The target is a transposase IS200-like domain-containing protein from Bacteroidota: MSSGYKILETEGAYFLTFQIVGWVDIFTRKVYRDIVIDSLEYCRKNKSLNIFAYVIMSNHIHILAQSGQGDLSGFIRDFKSYTCKQFMSEILKSSESRRDWMKLIFEYHGKYKAKQQYQFWTNNNHAELIYSQKFIEQKVNYIHYNPVKNGLVEKPEDYLYSSARNYADKDALLDVIILNLGVKS

The starting design is an 89-residue minibinder: GDDDDTLDEIEEKLELASEITDYTNWEIYKAEDIIFLLEEAKEKLEKEGKNGEAKAVDETIEQLKELIEKVKKLFKKVMDRLHEKLREQ

Here is the predicted structure of the unmutated complex.
Amino acid sequence: MSSGYKILETEGAYFLTFQIVGWVDIFTRKVYRDIVIDSLEYCRKNKSLNIFAYVIMSNHIHILAQSGQGDLSGFIRDFKSYTCKQFMSEILKSSESRRDWMKLIFEYHGKYKAKQQYQFWTNNNHAELIYSQKFIEQKVNYIHYNPVKNGLVEKPEDYLYSSARNYADKDALLDVIILNLGVKS
Amino acid sequence: GDDDDTLDEIEEKLELASEITDYTNWEIYKAEDIIFLLEEAKEKLEKEGKNGEAKAVDETIEQLKELIEKVKKLFKKVMDRLHEKLREQ
Repeated sequence: MSSGYKILETEGAYFLTFQIVGWVDIFTRKVYRDIVIDSLEYCRKNKSLNIFAYVIMSNHIHILAQSGQGDLSGFIRDFKSYTCKQFMSEILKSSESRRDWMKLIFEYHGKYKAKQQYQFWTNNNHAELIYSQKFIEQKVNYIHYNPVKNGLVEKPEDYLYSSARNYADKDALLDVIILNLGVKS
Repeated sequence: GDDDDTLDEIEEKLELASEITDYTNWEIYKAEDIIFLLEEAKEKLEKEGKNGEAKAVDETIEQLKELIEKVKKLFKKVMDRLHEKLREQ
């Protein structure tokens, strides 16, 4: 009778993509990648976010995660709000040489926001419910190989801003829950 | 090519780019998901000795990869040019 709820909880991990508006390569600078890490750590500790994999690319982020309290929307809202606030503060500093044109883009996209004046993330997160062990394995592999496919590194675990380091038992920037990826070895 | 675009024209292009960026990224990611599934199908066909079918799947994989890269390059070029124009003003 309630089997649908149990099946959803068992397969309630989501593949999420957070895209910077205008395809701005904000994350080529370390300070912005670190803001993302800090926000994910906050959500992990304070919003019951179970993170299984992540990668921070030049203008977007992929996360495989589950809300431990069934409040994925709350995580998305809080993550976007916190990072937007921190990005805004950082962009306005004189050390950000891209400030003038990035402000223009982010202000343009923020025209429809009554309060903020800036928008950094697109509205849609392309949330994909993970429905099987095989699909989870494929998404983790997709996440970890993204930097290799884009020519940033030769091996997935060489990219510091990726959970591939966690899965390879290397020092990593963020704790994640290591999934059993069917390593039959 | 016309370098005398006004600020109003640049903002119009930003609005259009914003409206389509989300959909374009979604389509790229979906296509990459399909490629992963096809690669697994190819492997299964090879293990079953169905090499003709595996080759046909491989050709489809390569065509999809080429299309995805063309789309990525086009959008990157367009957005880089837009960013450059905003910086110059």

Two binder helices lie across the site. Helix 1 runs from the target's I105, Y108 and H109, past its strand residues T17, Q19 and H62, to its K134, K139 and Y142. Helix 2 covers the target's loop around G22 and W23 and its helical W101, L104 and I105. All structures and outcomes here are computed, and no experiment supports these predictions of interface quality.

## Trial 1: position 86

What does L86G do near the end of helix 2? It is expected to reduce affinity sharply, and is dropped. Leucine rests against the target's L104 and I105, whereas the glycine variant has no reliable pose. Glycine probably both uncovers this hydrophobic patch and loosens the helix.

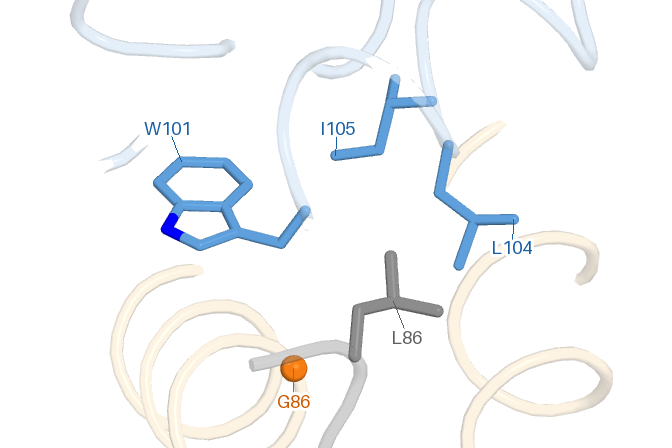
L86G beside the target's W101, L104 and I105, with the old side chain gray, the new one orange and target residues blue. Throughout, dashed lines are the polar contacts of just the one model drawn; the discussion ignores those that don't recur across predictions.

## Trial 2: positions 36 and 86

What about F36L on helix 1 together with L86F? The pair ranks lower, so the start remains the running best. Binder F36 has no consistent partner beforehand, while L86 meets the target's L104 and I105. The variant cannot be placed confidently, and neither replacement can be blamed alone.

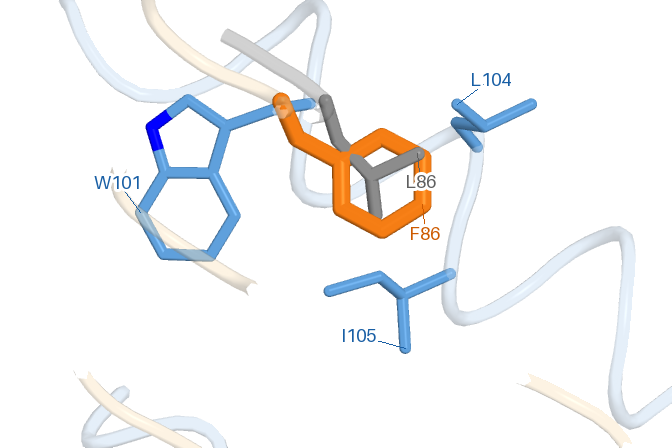
L86F near the target's W101, L104 and I105.

## Trial 3: positions 33 and 40

How does helix 1 take D33R with E40P? The design ranks far lower and is set aside. Binder D33 and E40 form salt bridges with the target's K139 and K134, respectively, though D33 also lies near the target's like-charged E128. No dependable pose remains. Losing those bridges could be responsible, as could proline distorting the helix.

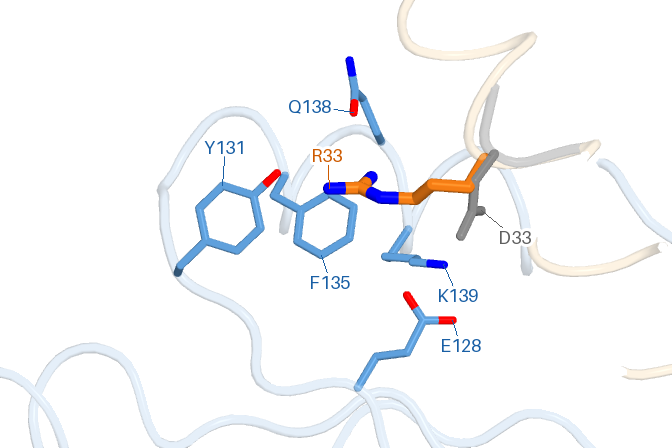
D33R laid onto the earlier pose, among the target's E128, F135 and K139.

## Trial 4: position 83

Where does H83V, on helix 2, leave the design? Far lower in the ranking, so histidine stays. It hydrogen-bonds to the backbone of target G22 and leans on target V24 and W101. Valine's short side chain cannot make that bond, which may explain why the variant's placement is uncertain.

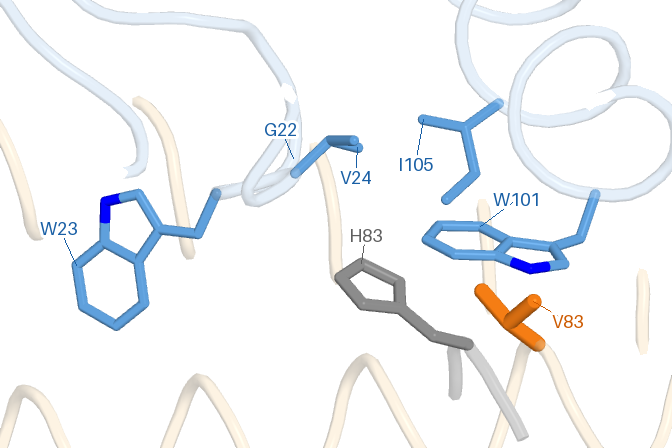
H83V beside the target's G22, V24 and W101.

## Trial 5: position 26

What follows from W26D in the middle of helix 1? It is expected to enhance affinity and becomes the running best. Tryptophan lies against target H126, while aspartate only grazes target N124 and H126. Binder D33 also loses its salt bridge to target K139. These contacts do not explain the gain, though a smaller, polar residue may suit this polar loop.

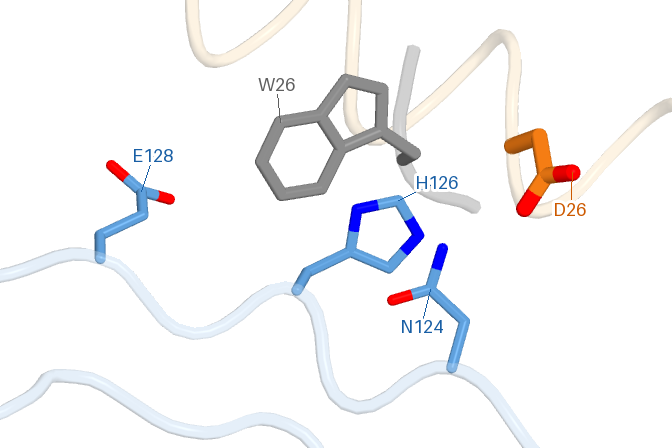
W26D near the target's N124, H126 and E128.

## Trial 6: positions 26 and 43

Does changing the lengths of two helix 1 acids, D26E and E43D, matter? The rank hardly moves, and neither is kept. Glutamate at 26 still only brushes target N124, and either acid at 43 pairs with target K134, so exact reach seems unimportant.

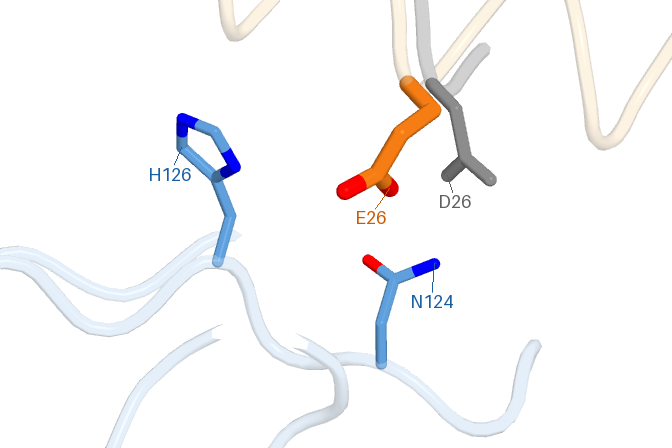
D26E next to the target's N124 and H126.

## Trial 7: positions 11 and 15

What happens with E11L and E15R, early in helix 1? Together they rank far higher, giving a new running best. Binder E11 touches target Y108 and forms a salt bridge with target K111; leucine instead nestles among the target's L104, I105 and Y108. At 15, glutamate meets only target Y108, while arginine also reaches H109 and Y112.

The pose shifts, too. Binder L7 gains target L104, binder E12 hydrogen-bonds to target Y108, and binder L14 trades target Y108 for G22. Binder S18 stops resting on target H109, and binder N25 loses its bond to target W23. Fuller coverage of a hydrophobic, aromatic surface plausibly explains the gain, but the credit belongs to the pair.

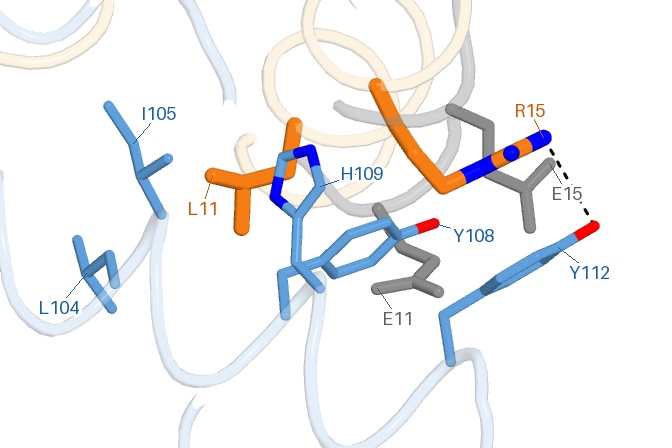
E11L and E15R, with the old binder laid onto the new pose, against the target's L104, I105, Y108, H109 and Y112.

## Trial 8: positions 12 and 22

How do E12R and D22E fare on helix 1? Predicted affinity is about the same, and the running best stands. Arginine at 12 gives up the hydrogen bond to target Y108 and scarcely meets it. Glutamate at 22 preserves the bonds to target T122 and H126 and adds contact with Q19. The effects may cancel, or both may be small.

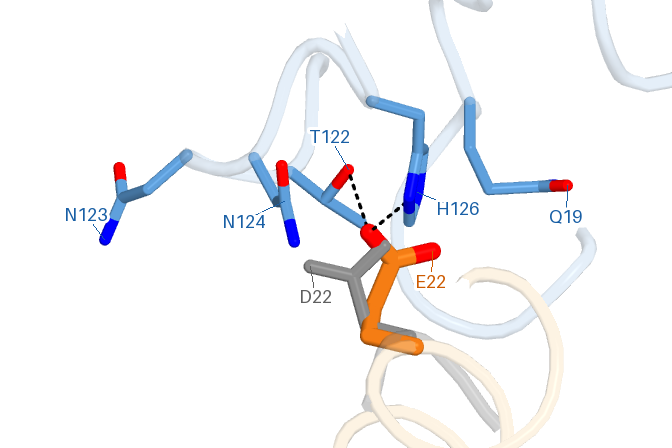
D22E among the target's Q19, T122 and H126.

## Trial 9: positions 22 and 79

And one replacement on each helix, D22Y with M79R? This combination is expected to reduce affinity and is discarded. Tyrosine lies against target N124 and H126 but lacks aspartate's hydrogen bonds to T122 and H126. Arginine retains methionine's contact with target W23, adding a bond to its backbone and a salt bridge to target D25.

Elsewhere, binder L14 and A17 gain contact with target W23, while binder T21 and D26 lose bonds to target W23 and N124, respectively. The lost hydrogen bonds may outweigh the additions, though neither replacement is tested alone.

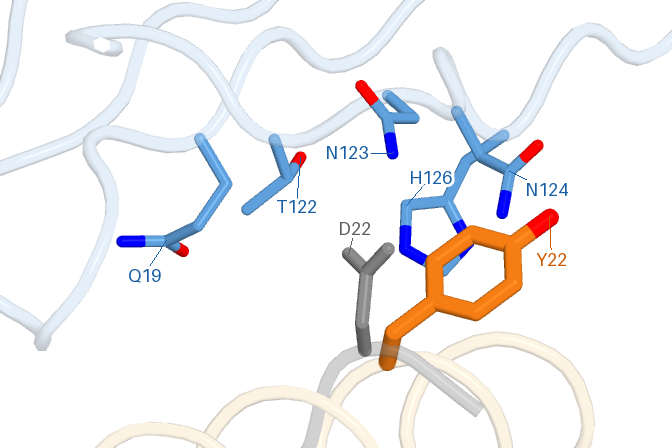
D22Y beside the target's T122, N124 and H126.

## Trial 10: positions 14 and 76

What comes of L14T on helix 1 and K76F on helix 2? They rank level with the running best, which stays. Threonine only skims target G22 and I105, where leucine sits snugly, and either residue at 76 hardly reaches target W23. The contacts do not show why the looser fit goes unpenalized.

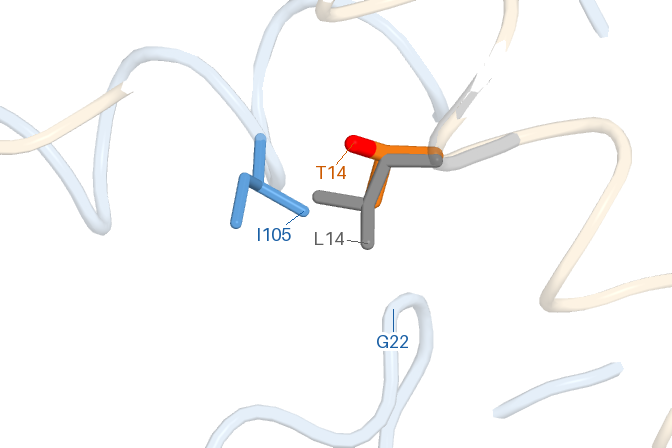
L14T near the target's G22 and I105.

## Trial 11: positions 15 and 86

What do two phenylalanines, R15F and L86F, bring? No clear change in expected affinity, and neither is adopted. At binder position 15, the ring meets target Y108, H109 and Y112 as arginine does, suggesting that positive charge is dispensable. At 86, it adds target L104 to leucine's partners, W101 and I105. Meanwhile binder L7 and L11 lose target L104, and binder E12 loses its bond to target Y108.

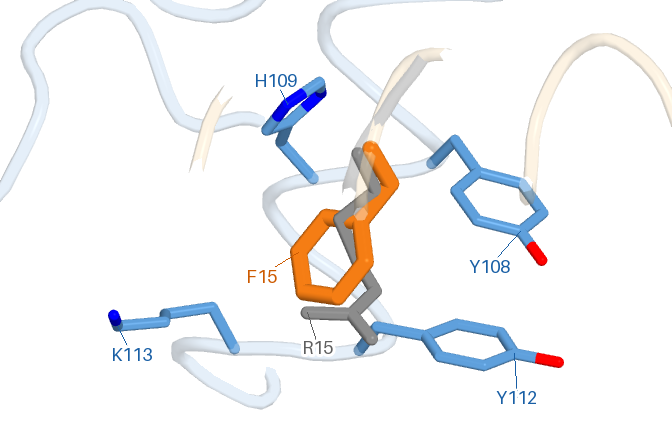
R15F against the target's Y108, H109 and Y112.

## Trial 12: positions 25 and 83

How does the design respond to N25Q on helix 1 with H83E? It ranks far lower, and both are dropped. Binder N25 has only glancing contact with target Q19 and H126, whereas H83 bonds to target G22 and rests on W101. The variant has no trustworthy pose. Given H83V, losing histidine is the likelier cause, but N25Q may contribute.

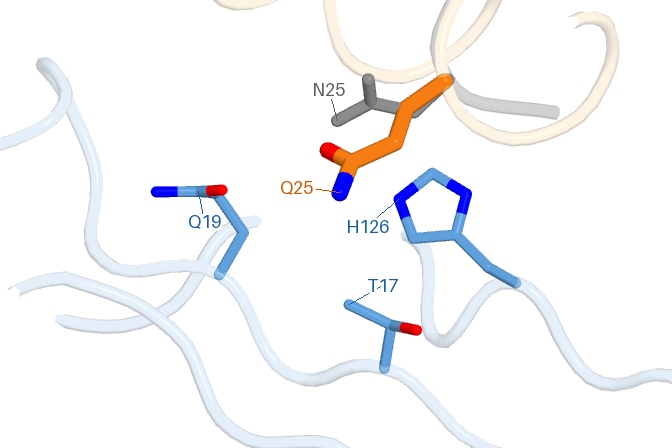
N25Q laid onto the earlier pose, near the target's T17, Q19 and H126.

## Trial 13: position 26

Does D26T make a difference? The ranking is essentially unchanged, so aspartate stays. In the current pose it hydrogen-bonds to target N124 and H126, and threonine does likewise. A polar group seems sufficient, with or without charge.

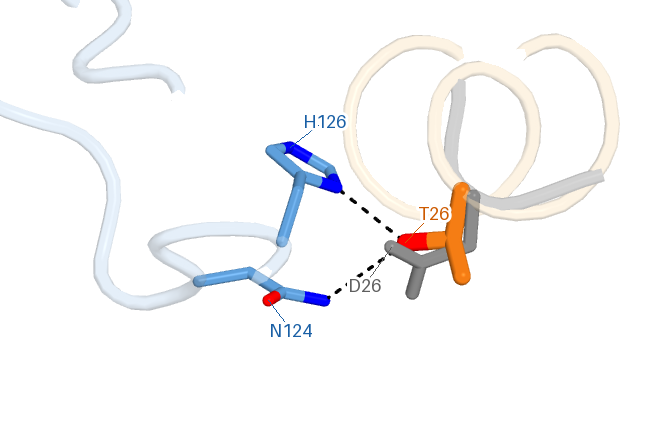
D26T beside the target's N124 and H126.

## Trial 14: position 12

What is the effect of E12Y? Expected affinity holds steady, and glutamate is retained. Tyrosine gives up the hydrogen bond and close fit with target Y108. As with E12R, that bond appears to count for little.

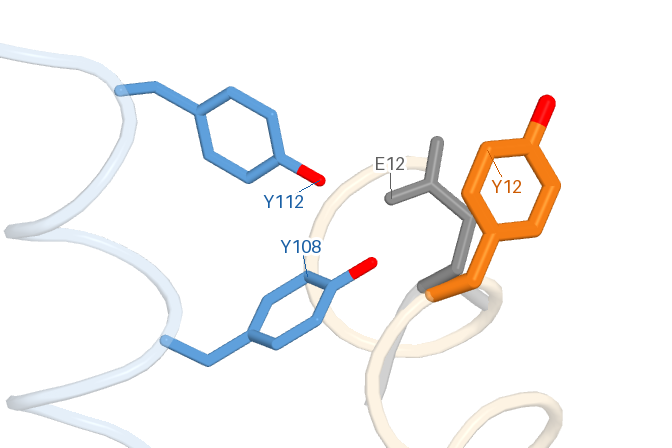
E12Y near the target's Y108 and Y112.

## Trial 15: positions 8 and 32

Where do D8E and E32I, far apart on helix 1, place the design? It ranks higher and becomes the running best. Glutamate at 8 settles against target Y108, which aspartate hardly reaches. Isoleucine at 32 keeps the contact with target Y142, offering its ring a nonpolar partner.

Binder S18 also gains a hydrogen bond to target H109, binder T21 meets target Q19, and binder D22 bonds to the backbone of target N123. Either replacement, or both, may produce this closer fit.

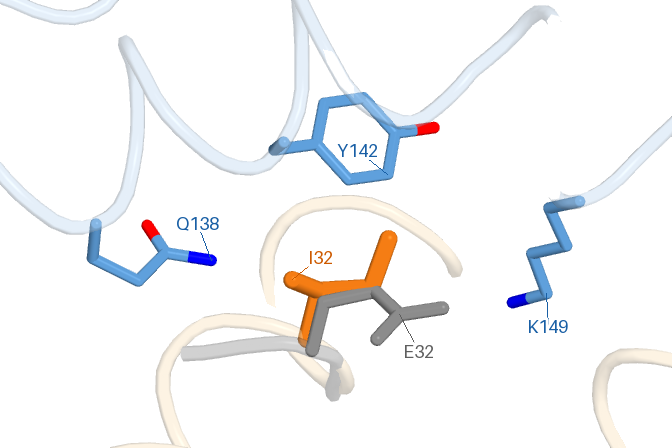
E32I among the target's Q138, Y142 and K149.

## Trial 16: position 86

What does L86I change? Little in the ranking, so leucine stays. Both isomers contact target W101 and I105, apparently serving equally well. Binder R15 gains a hydrogen bond to target Y112, while the contacts just gained by binder S18, T21 and D22 disappear, which argues against their explaining the previous improvement.

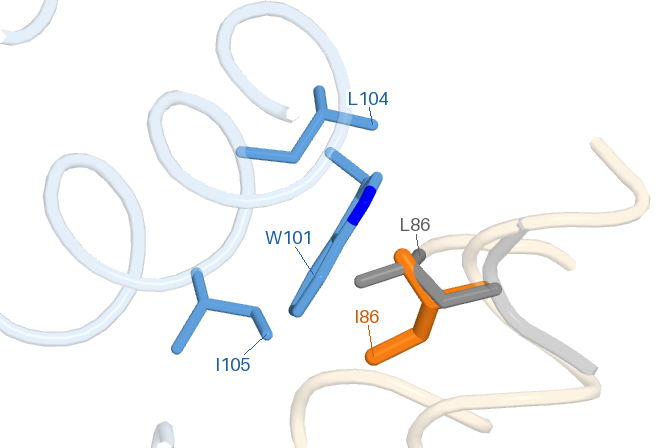
L86I beside the target's W101, L104 and I105.

## The overall best

The best design carries D8E, E11L, E15R, W26D and E32I. It ranks far higher than the start, and its interface is predicted with confidence.

Its sequence is: GDDDDTLEEILEKLRLASEITDYTNDEIYKAIDIIFLLEEAKEKLEKEGKNGEAKAVDETIEQLKELIEKVKKLFKKVMDRLHEKLREQ

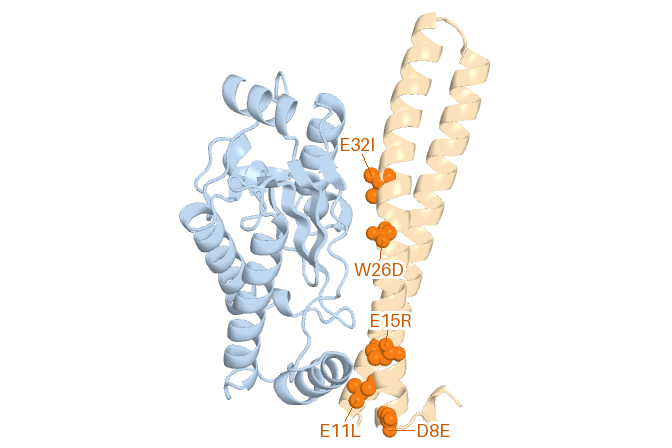
The whole final complex, with the target pale blue, the binder pale orange and side chains that differ from the start as orange spheres.

## What the target wants

Along the target's helix from L104 to Y112, the predictions favor leucine at binder position 11 together with a large side chain at 15, either arginine or phenylalanine. They also favor glutamate at 8 combined with isoleucine at 32, facing target Y108 and Y142, respectively. Binder positions 12 and 14 appear more forgiving.

Against the target's loop from T122 to H126, they favor hydrogen-bonding groups: aspartate or glutamate at binder position 22, and a modest polar residue in place of tryptophan at 26. On helix 2, they favor histidine at 83, bonded to the backbone of target G22, and a hydrophobic residue at 86. Leucine and isoleucine both serve there, while phenylalanine is tolerated in one of its two pairings. Binder Y29 on the target's strands and F75 on target W23 also line the modelled interface, but are untested.

The predictions argue against glycine at binder position 86, replacing binder H83, and the combinations D33R with E40P, D22Y with M79R, and F36L with L86F.